The target is a DUF5678 domain-containing protein from the Parcubacteria group.

Target sequence: MSEKFIGKNIKLSLEFDRYLSKHPDTFKKIPKGACVVITVKGDDAFNRQSKILVDKTRTKTRKCIEARKEGSRWILQPSAV

Starting nanobody, numbered sequentially along its chain: QVKLQESGGGLVQPGESLTLSCAVSVRISSFLLLGWYRQAPGKQREMVASIILKDETIYLDSVKGRFTVSRDNTKNTVKLQMNSLKPEDTAIYYCNAMRLDGAIRQTYWGQGTQVTVSS

The two are predicted to dock like this:
């Protein structure tokens, strides 16, 4: 996993946490214990690498949520878990 | 399995203080976010205080200056010091932690501890 991908995923994950702290309605939609995978609208390279790593690192818990960043907004979607 | 266990809740009078503690079963340095949420009856769960990365802190506006979040990497604990408590602070308080496993962001929650501030 490249350092560029790791750094971007950390940055985005923390941005998502800050968004959730201000948007309780979005927070409510995330099931307890759910895994979350971050994607970015328009960044196919990031999204493709994220998918590859999810497929490679599958865990006992398979109910991941996709959190897609679209500009300043975040959209929650079921992933192909 | 990662386990978080809160303690230190109770019944107090307005203006009093409480310290909540969260014991974590793994090294807390492995988490990108450690913090506290609360949920009052009939309300949605809300972030109260979080430690991000090494030392950045974020607070709910209504608790700034009254609450302090801290961690002790040696004891594997996260603490919430709650001063000048108000009836509006009455809630179940949950410890939470987040880390990345590859591309997967995983969040962990404790069972909660009740804080009641008499009116």
């Amino acid at each position: 996993m490249s350092e560029k991908f790791i750094g971007k995923n950390i940055k985005l994950s923390l941005e998502f946490d800050r968004y959730l702290s201000k948007h309780p309605d979005t927070f409510k939609k995330i099931p307890k214990g759910a895994c979350v995978v971050i994607t970015v609208k328009g960044d196919d390279a990031f999204n493709r690498q994220s998918k590859i790593l999810v497929d490679k690192t599958r865990t006992k818990t398979r109910k991941c949520i996709e959190a897609r960043k679209e500009g300043s907004r975040w959209i929650l979607q079921p992933s192909a878990v | 399995q990662v386990k978080l266990q809160e303690s230190g809740g109770g019944l107090v009078q307005p203006g009093e203080s409480l310290t909540l503690s969260c014991a974590v079963s793994v090294r807390i340095s492995s988490f990108l976010l450690l913090g506290w949420y609360r949920q009052a009856p009939g309300k949605q769960r809300e972030m109260v205080a979080s430690i991000i990365l090494k030392d950045e802190t974020i607070y709910l506006d209504s608790v700034k200056g009254r609450f302090t979040v801290s961690r002790d990497n040696t004891k594997n604990t996260v603490k919430l010091q709650m001063n000048s408590l108000k009836p509006e602070d009455t809630a179940i308080y949950y410890c939470n932690a987040m880390r990345l496993d590859g591309a997967i962001r995983q969040t962990y929650w404790g069972q909660g501890t009740q804080v009641t501030v008499s009116s």

Every structure and outcome described here comes from computational prediction, and none has been measured.

## Round 1: L53R

The mutation L53R, in the binder's CDR2, ranks better than the starting design and is carried forward. The leucine rests on the target's L14, whereas the arginine forms a salt bridge with the target's E3 and lies against I10. Arginine plausibly suits this helical surface because its stem can cover a hydrophobic residue while its tip reaches an acid. The pose also shifts, bringing binder L32 onto target I6 and taking binder I52 off L14, so the salt bridge may not be the whole explanation.

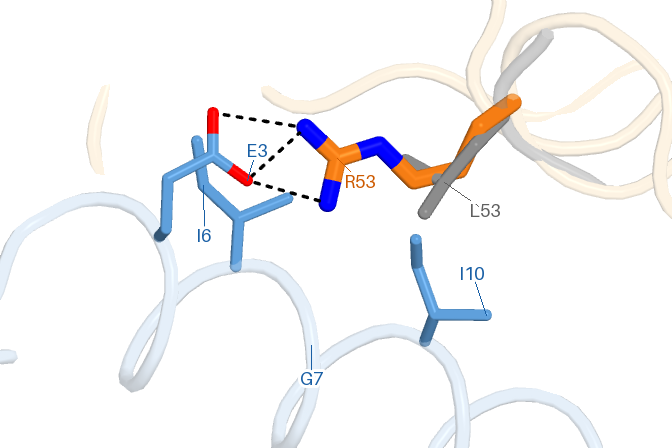
L53R near target E3, I6, G7 and I10, with the old binder laid onto the new pose, the old side chain gray, the new one orange and target residues blue. Only one of the repeated predictions is pictured each time, with dashes for its possible hydrogen bonds; the description keeps to bonds found in a majority of the models.

## Round 2: L100Q

With L100Q in CDR3, the design ranks far worse than the best so far, and the mutation is dropped. The leucine sits against the target's helical N9. The glutamine version yields no reliable model of the complex, so there are no new contacts to examine, but a polar amide may be a poor substitute for the leucine's nonpolar surface.

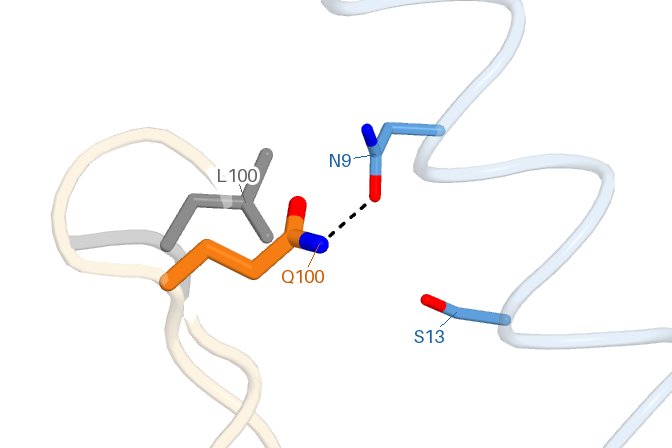
L100Q with target N9 and S13.

## Round 3: R105I

R105I, also in CDR3, is predicted to bind far worse and is not kept. The arginine hydrogen-bonds to the target's S13, forms a salt bridge with D17, and meets the strand residue V36 through both packing and a backbone hydrogen bond. With isoleucine, the binder cannot be placed with confidence. A short, uncharged side chain presumably cannot link the target's helix and strand in the same way.

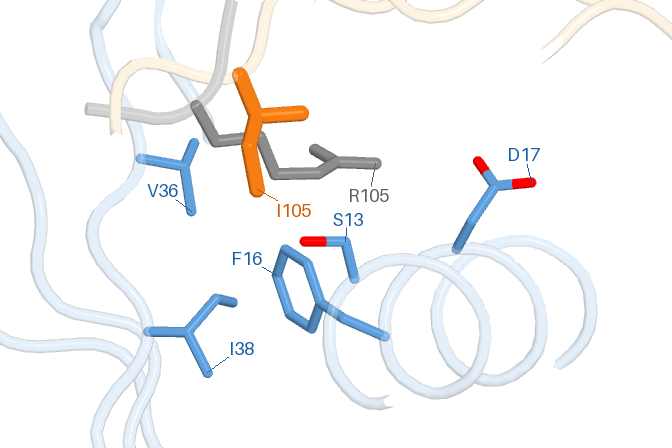
R105I with target S13, F16, D17, V36 and I38.

## Round 4: M98F

The CDR3 mutation M98F leaves the ranking about the same, so the methionine stays. It only grazes the target's I10 and S13, and the phenylalanine packs against both. Meanwhile binder R45 leaves target F27 and binder I58 leaves L14, which may cancel the local gain.

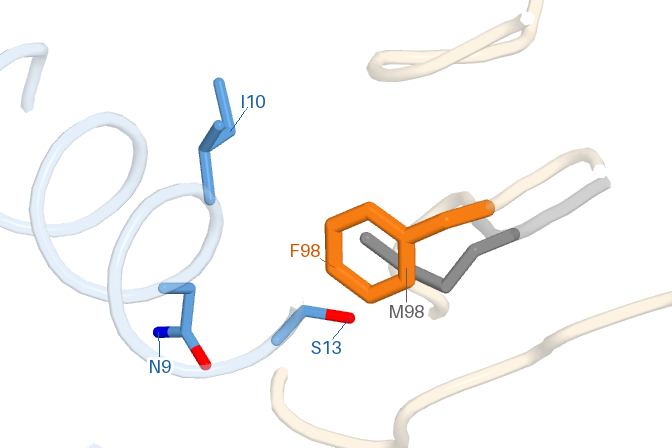
M98F with target N9, I10 and S13.

## Round 5: A103G

Introducing A103G into CDR3 makes the design rank far worse, and the alanine is retained. Its methyl group nestles against the target's F5, S50 and L53. Glycine gives up that packing and makes a backbone hydrogen bond to N9 in a shifted pose, where binder L33 loses target I10 and L14. The methyl probably helps seat the loop in a mostly hydrophobic niche, and glycine's flexibility may add to the cost.

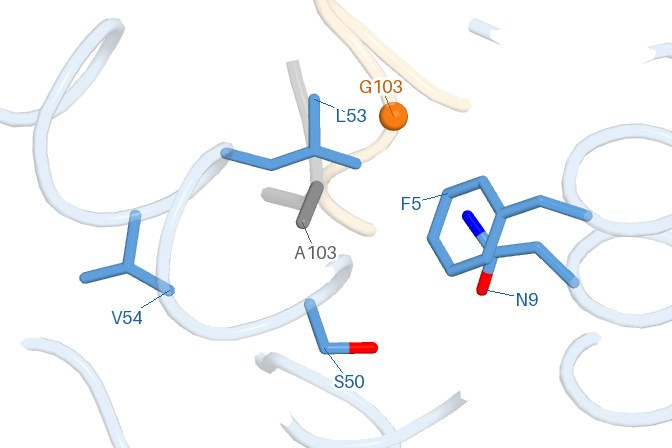
A103G with target F5, N9, S50, L53 and V54.

## Round 6: L32N

L32N, in CDR1, is predicted to bind better and joins R53 in the best design so far. The leucine covers the target's I6 and I10, while the asparagine touches just I10. Elsewhere, binder L33 gains target S13 and framework Y37 gains D17 and S21, though binder I52 and I58 lose packing. The local contacts do not explain the improvement; perhaps the smaller residue lets the rest of the binder settle more comfortably.

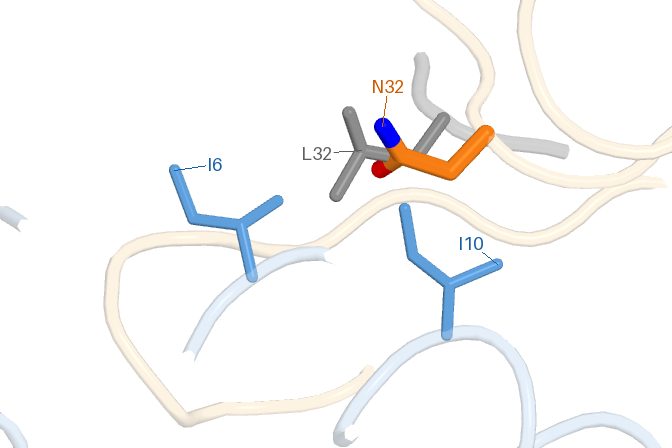
L32N with target I6 and I10.

## Round 7: R105I

Tried on the design that now carries N32, R105I again ranks far worse and is discarded. Here the arginine packs against the target's S13, F16 and I38, alongside its hydrogen bonds to S13 and V36 and its salt bridge to D17. Isoleucine once more leaves no trustworthy pose, suggesting that the CDR1 change has not eased the dependence on this arginine.

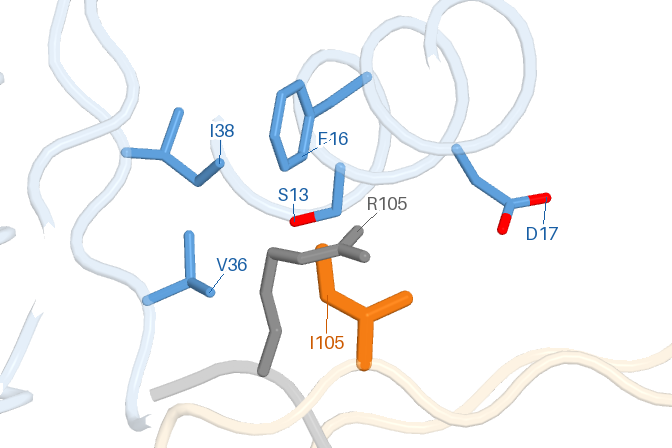
R105I with target S13, F16, D17, V36 and I38.

## Round 8: N32L and Q106I

Together, N32L in CDR1 and Q106I in CDR3 rank far worse, and neither is kept. Binder residue 32 touches the target's I10 either way. Q106 has no persistent contact in the best design so far, while the isoleucine packs against target C35. Binder I104 also gains packing, but binder L33 comes away from I10 and S13, and Y37 from D17. The pair seems to trade helix contacts for others around CDR3, though the blame cannot be divided between the mutations.

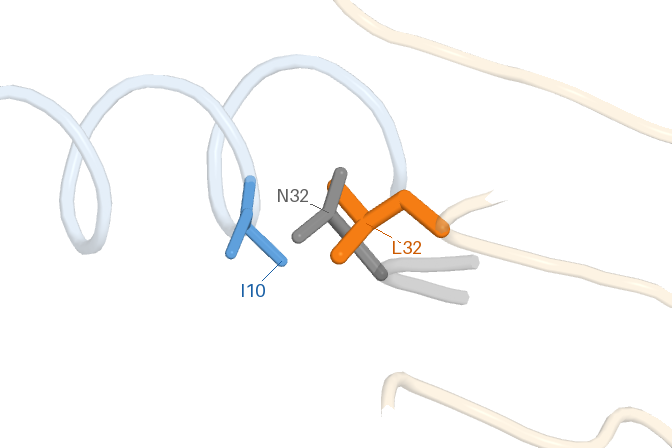
N32L with target I10.

## Round 9: R105M

R105M is predicted to bind far worse, so the arginine remains. Methionine is long and flexible and could in principle mimic the arginine's stem against target F16 and I38, yet no dependable pose emerges. Taken with the isoleucine results, this points to the charged tip, which bonds to the target's S13 and D17, as the part that hydrophobic packing cannot replace.

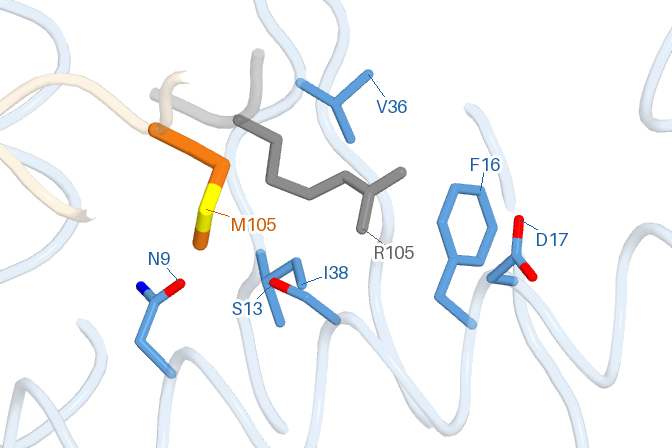
R105M with target N9, S13, F16, D17, V36 and I38.

## Round 10: A103L

The design with A103L ranks far worse and is set aside. Where the alanine fits against the target's F5, S50 and L53, the leucine lies against C35, V37, L53 and V54 and makes a backbone hydrogen bond with V36. The binder's own S50 picks up target L14, but its L33 loses S13 and Y37 loses D17. Leucine appears too large for the alanine's niche, and since glycine also fares badly, the site seems to select for a small side chain.

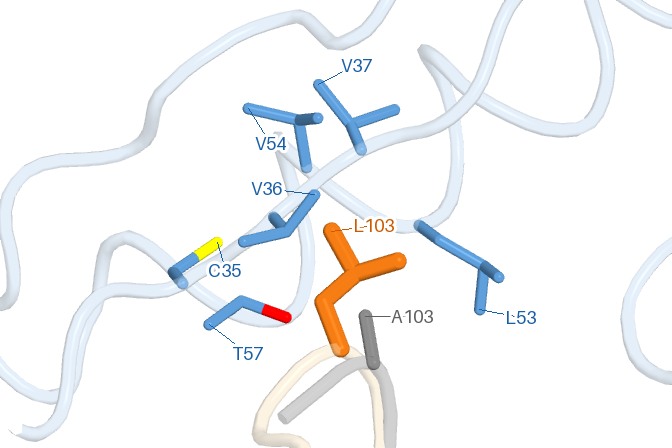
A103L with target C35, V36, V37, L53, V54 and T57, the old binder laid onto the new pose.

## Round 11: S50A and L100F

Pairing S50A in the binder's CDR2 with L100F in CDR3 ranks about level with the best design so far, and neither is adopted. The serine's faint contact with target L14 disappears. The phenylalanine keeps the leucine's contact with N9 and spreads onto I10 and S13, just as binder L33 loses those same residues. A larger hydrophobic group seems tolerable at position 100, at least alongside S50A, but may simply take over a neighbor's surface.

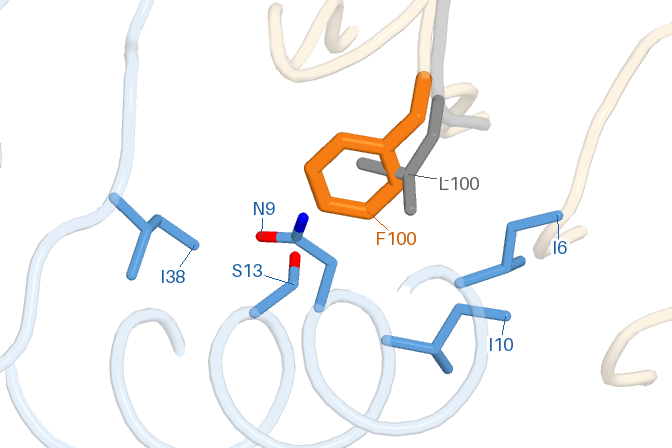
L100F with target I6, N9, I10, S13 and I38.

## Round 12: N96D and Y108F

The CDR3 mutations N96D and Y108F together rank better, and both are carried forward. N96 only brushes the target's D17, and the aspartate has no lasting contact. Y108 likewise has none, but the phenylalanine packs against K32 and G33 in a target loop. Binder Q106 gains a hydrogen bond to the G33 backbone and I104 reaches target T57, while Y37 lets go of D17 and S21. Losing the hydroxyl may let the ring lie closer to the loop, although neither mutation is tested alone.

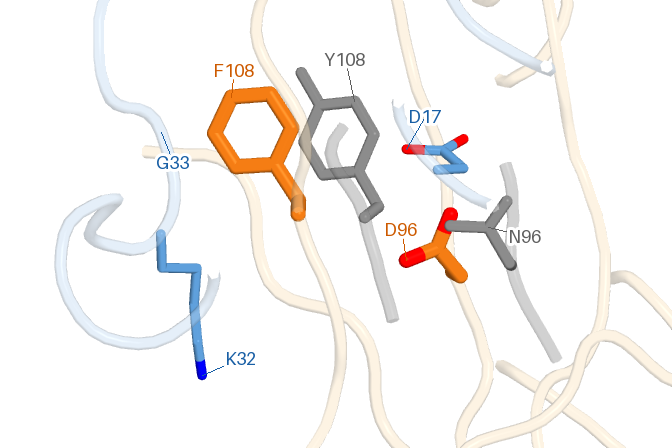
Y108F and N96D with target D17, K32 and G33.

## Round 13: D101Y

D101Y, in CDR3, makes no real difference to the ranking and is left out. The aspartate is at the edge of contact with the target's T57, and the tyrosine packs against it. Binder I104 loses T57 in turn and R105 loses I38, so the ring appears to redistribute packing more than add to it.

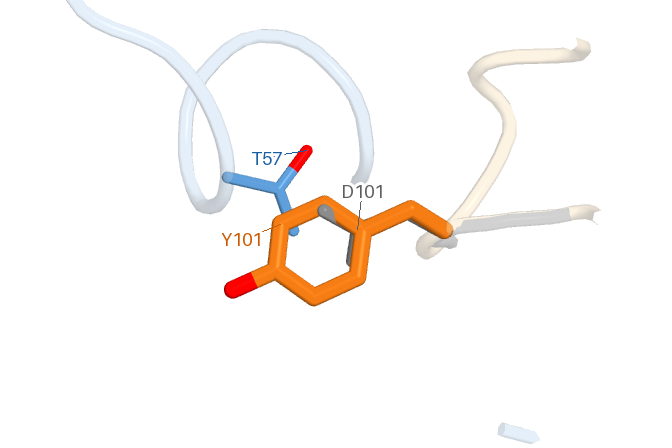
D101Y with target T57.

## Round 14: L100G and F108Y

Combining L100G with F108Y gives a design predicted to bind far worse, and both are dropped. Glycine loses the leucine's contact with target N9. The tyrosine only skims F27 and K32, where phenylalanine packs against K32 and G33, and the binder adopts a different pose. Weakening CDR3's hold on the helix and the loop at once may be responsible, but the effects cannot be separated.

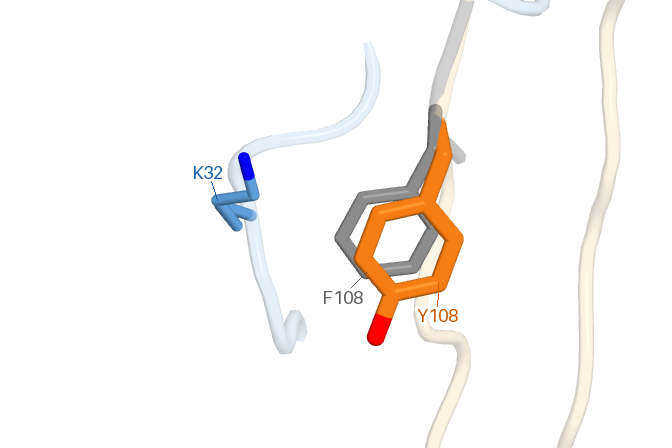
F108Y with target K32, the old binder laid onto the new pose.

## Round 15: L100H

On its own, L100H ranks far worse, and the leucine stays. Histidine swaps the contact with target N9 for packing on I10 and S13 and a hydrogen bond to S13. Binder N32 and L33 both lose I10, and framework Q44 loses target K22. Glutamine and histidine both fare badly here while phenylalanine is tolerated in its pair, which suggests that position 100 needs nonpolar bulk more than a hydrogen bond.

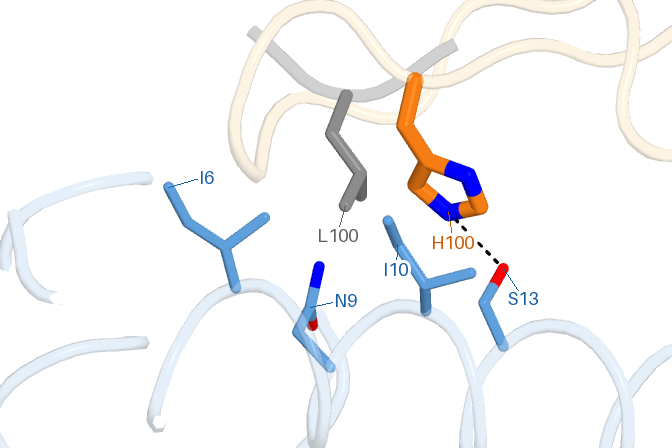
L100H with target I6, N9, I10 and S13.

## Round 16: R53L and F108Y

R53L and F108Y, both returns to starting residues, rank far worse and are not carried forward. The binder's L53 still touches target I10 but cannot form the salt bridge with E3. The tyrosine loses the phenylalanine's packing on K32 and G33, and binder Q106 also comes off G33. This agrees with rounds 1 and 12, without showing how much each reversal costs.

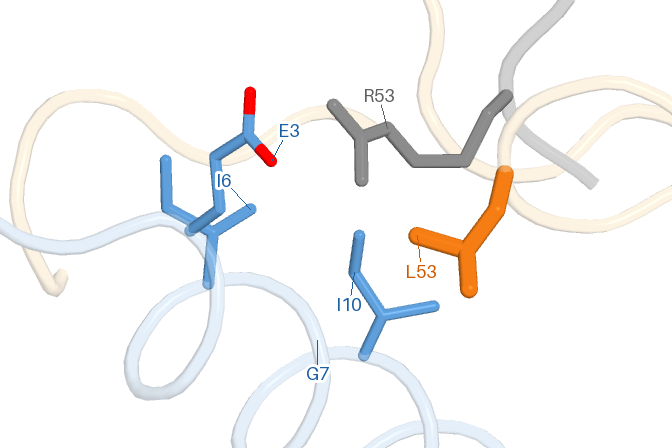
R53L with target E3, I6, G7 and I10.

## Round 17: R105G and T107S

With R105G and T107S in CDR3, the design is predicted to bind far worse, and neither is retained. Glycine removes the side chain that engages target S13, F16, D17, V36 and I38. T107 bonds to target G33 through its backbone, which serine could in principle also do, but the complex cannot be modelled confidently. The earlier results at position 105 make the arginine's loss the likelier cause and leave T107S unresolved.

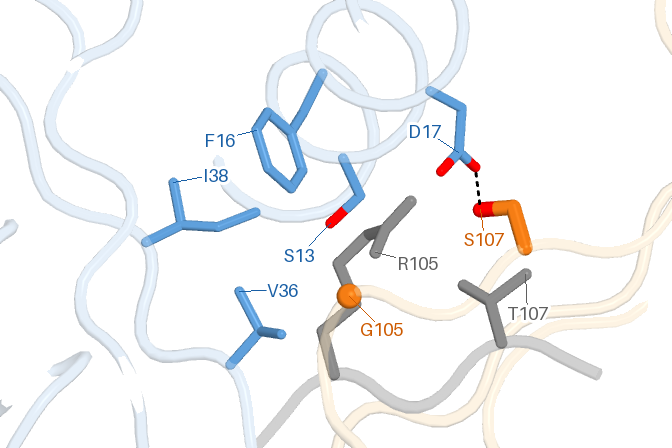
R105G and T107S with target S13, F16, D17, V36 and I38.

## Round 18: Q106D

Q106D ranks worse, so the glutamine is kept. It packs against the target's G33 and hydrogen-bonds to that residue's backbone, whereas the aspartate forms a salt bridge with target R62. Binder T107 loses its own backbone bond to G33, I104 loses T57 and R105 loses I38. The new charge pair apparently does not make up for loosening this stretch of CDR3.

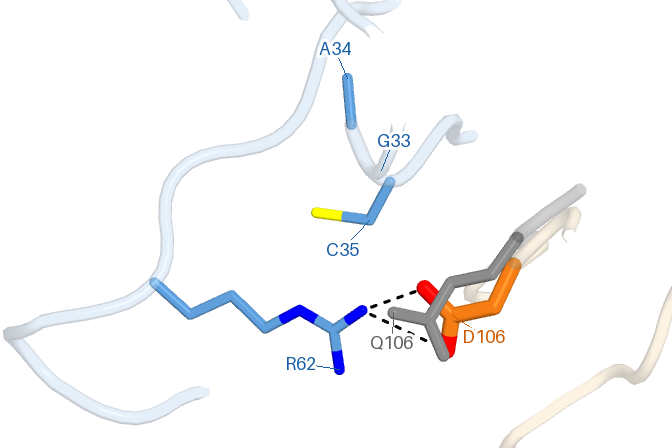
Q106D with target G33, A34, C35 and R62.

## Round 19: N32L and Q106Y

The combination of N32L and Q106Y ranks far worse and is discarded. Binder residue 32 stays on target I10. The tyrosine gives up the glutamine's contacts with G33 and packs against A34 and C35, while framework W109 gains target P31. As in round 8, added hydrophobic packing at position 106 comes with a poor result, but both rounds include N32L, so its share is unknown.

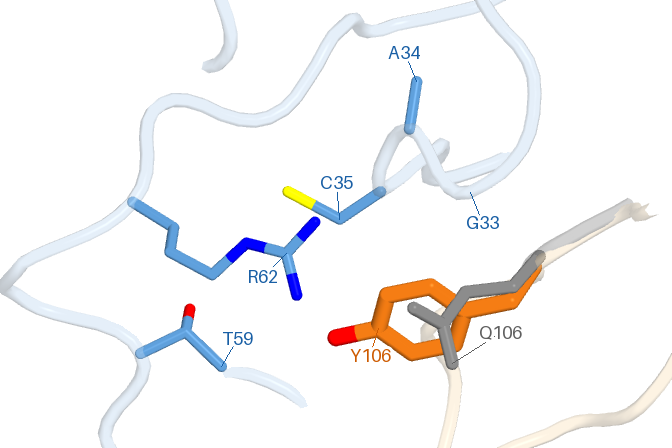
Q106Y with target G33, A34, C35, T59 and R62.

## What the predictions favor

The best design overall comes from round 12 and carries L32N, L53R, N96D and Y108F. It ranks far better than the start, and its interface is predicted with confidence.

Final sequence: QVKLQESGGGLVQPGESLTLSCAVSVRISSFNLLGWYRQAPGKQREMVASIIRKDETIYLDSVKGRFTVSRDNTKNTVKLQMNSLKPEDTAIYYCDAMRLDGAIRQTFWGQGTQVTVSS

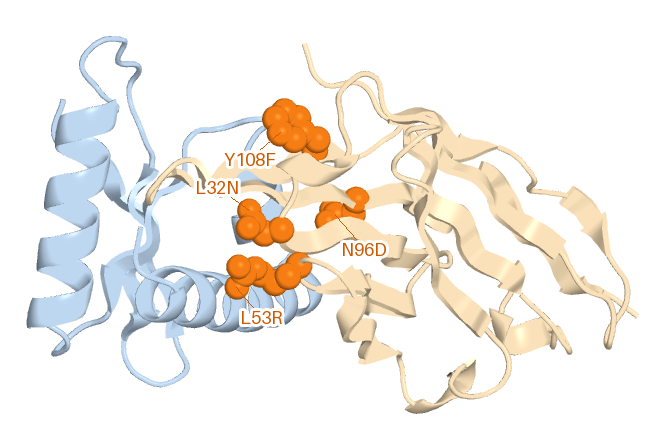
The final complex, with the target pale blue, the binder pale orange and the side chains that differ from the start as orange spheres.

The predictions favor a binder whose CDR3 ties the target's helices to the neighboring strand and loop. Arginine at binder position 105 is central, pairing with target D17, bonding to S13 and the V36 backbone, and packing against F16 and I38. Position 103 favors alanine against target F5, S50 and L53, and position 100 a sizeable nonpolar residue beside N9.

Along the target's K32 and G33, the favored arrangement is glutamine at binder position 106, the backbone bond from T107, and phenylalanine at 108, whose benefit is seen only together with D96. Framework R45 and W109 cover target F27. At the target's N-terminal helix, the models prefer arginine at binder position 53 to reach E3, and asparagine over leucine at 32.

The changes to avoid are replacing R105, shrinking or enlarging A103, putting a polar residue at 100, and trading Q106 for aspartate. Aromatic rings at 98 or 101 bring no predicted gain. A new contact with this target often comes with the loss of an existing one, so each mutation is best judged across the whole interface.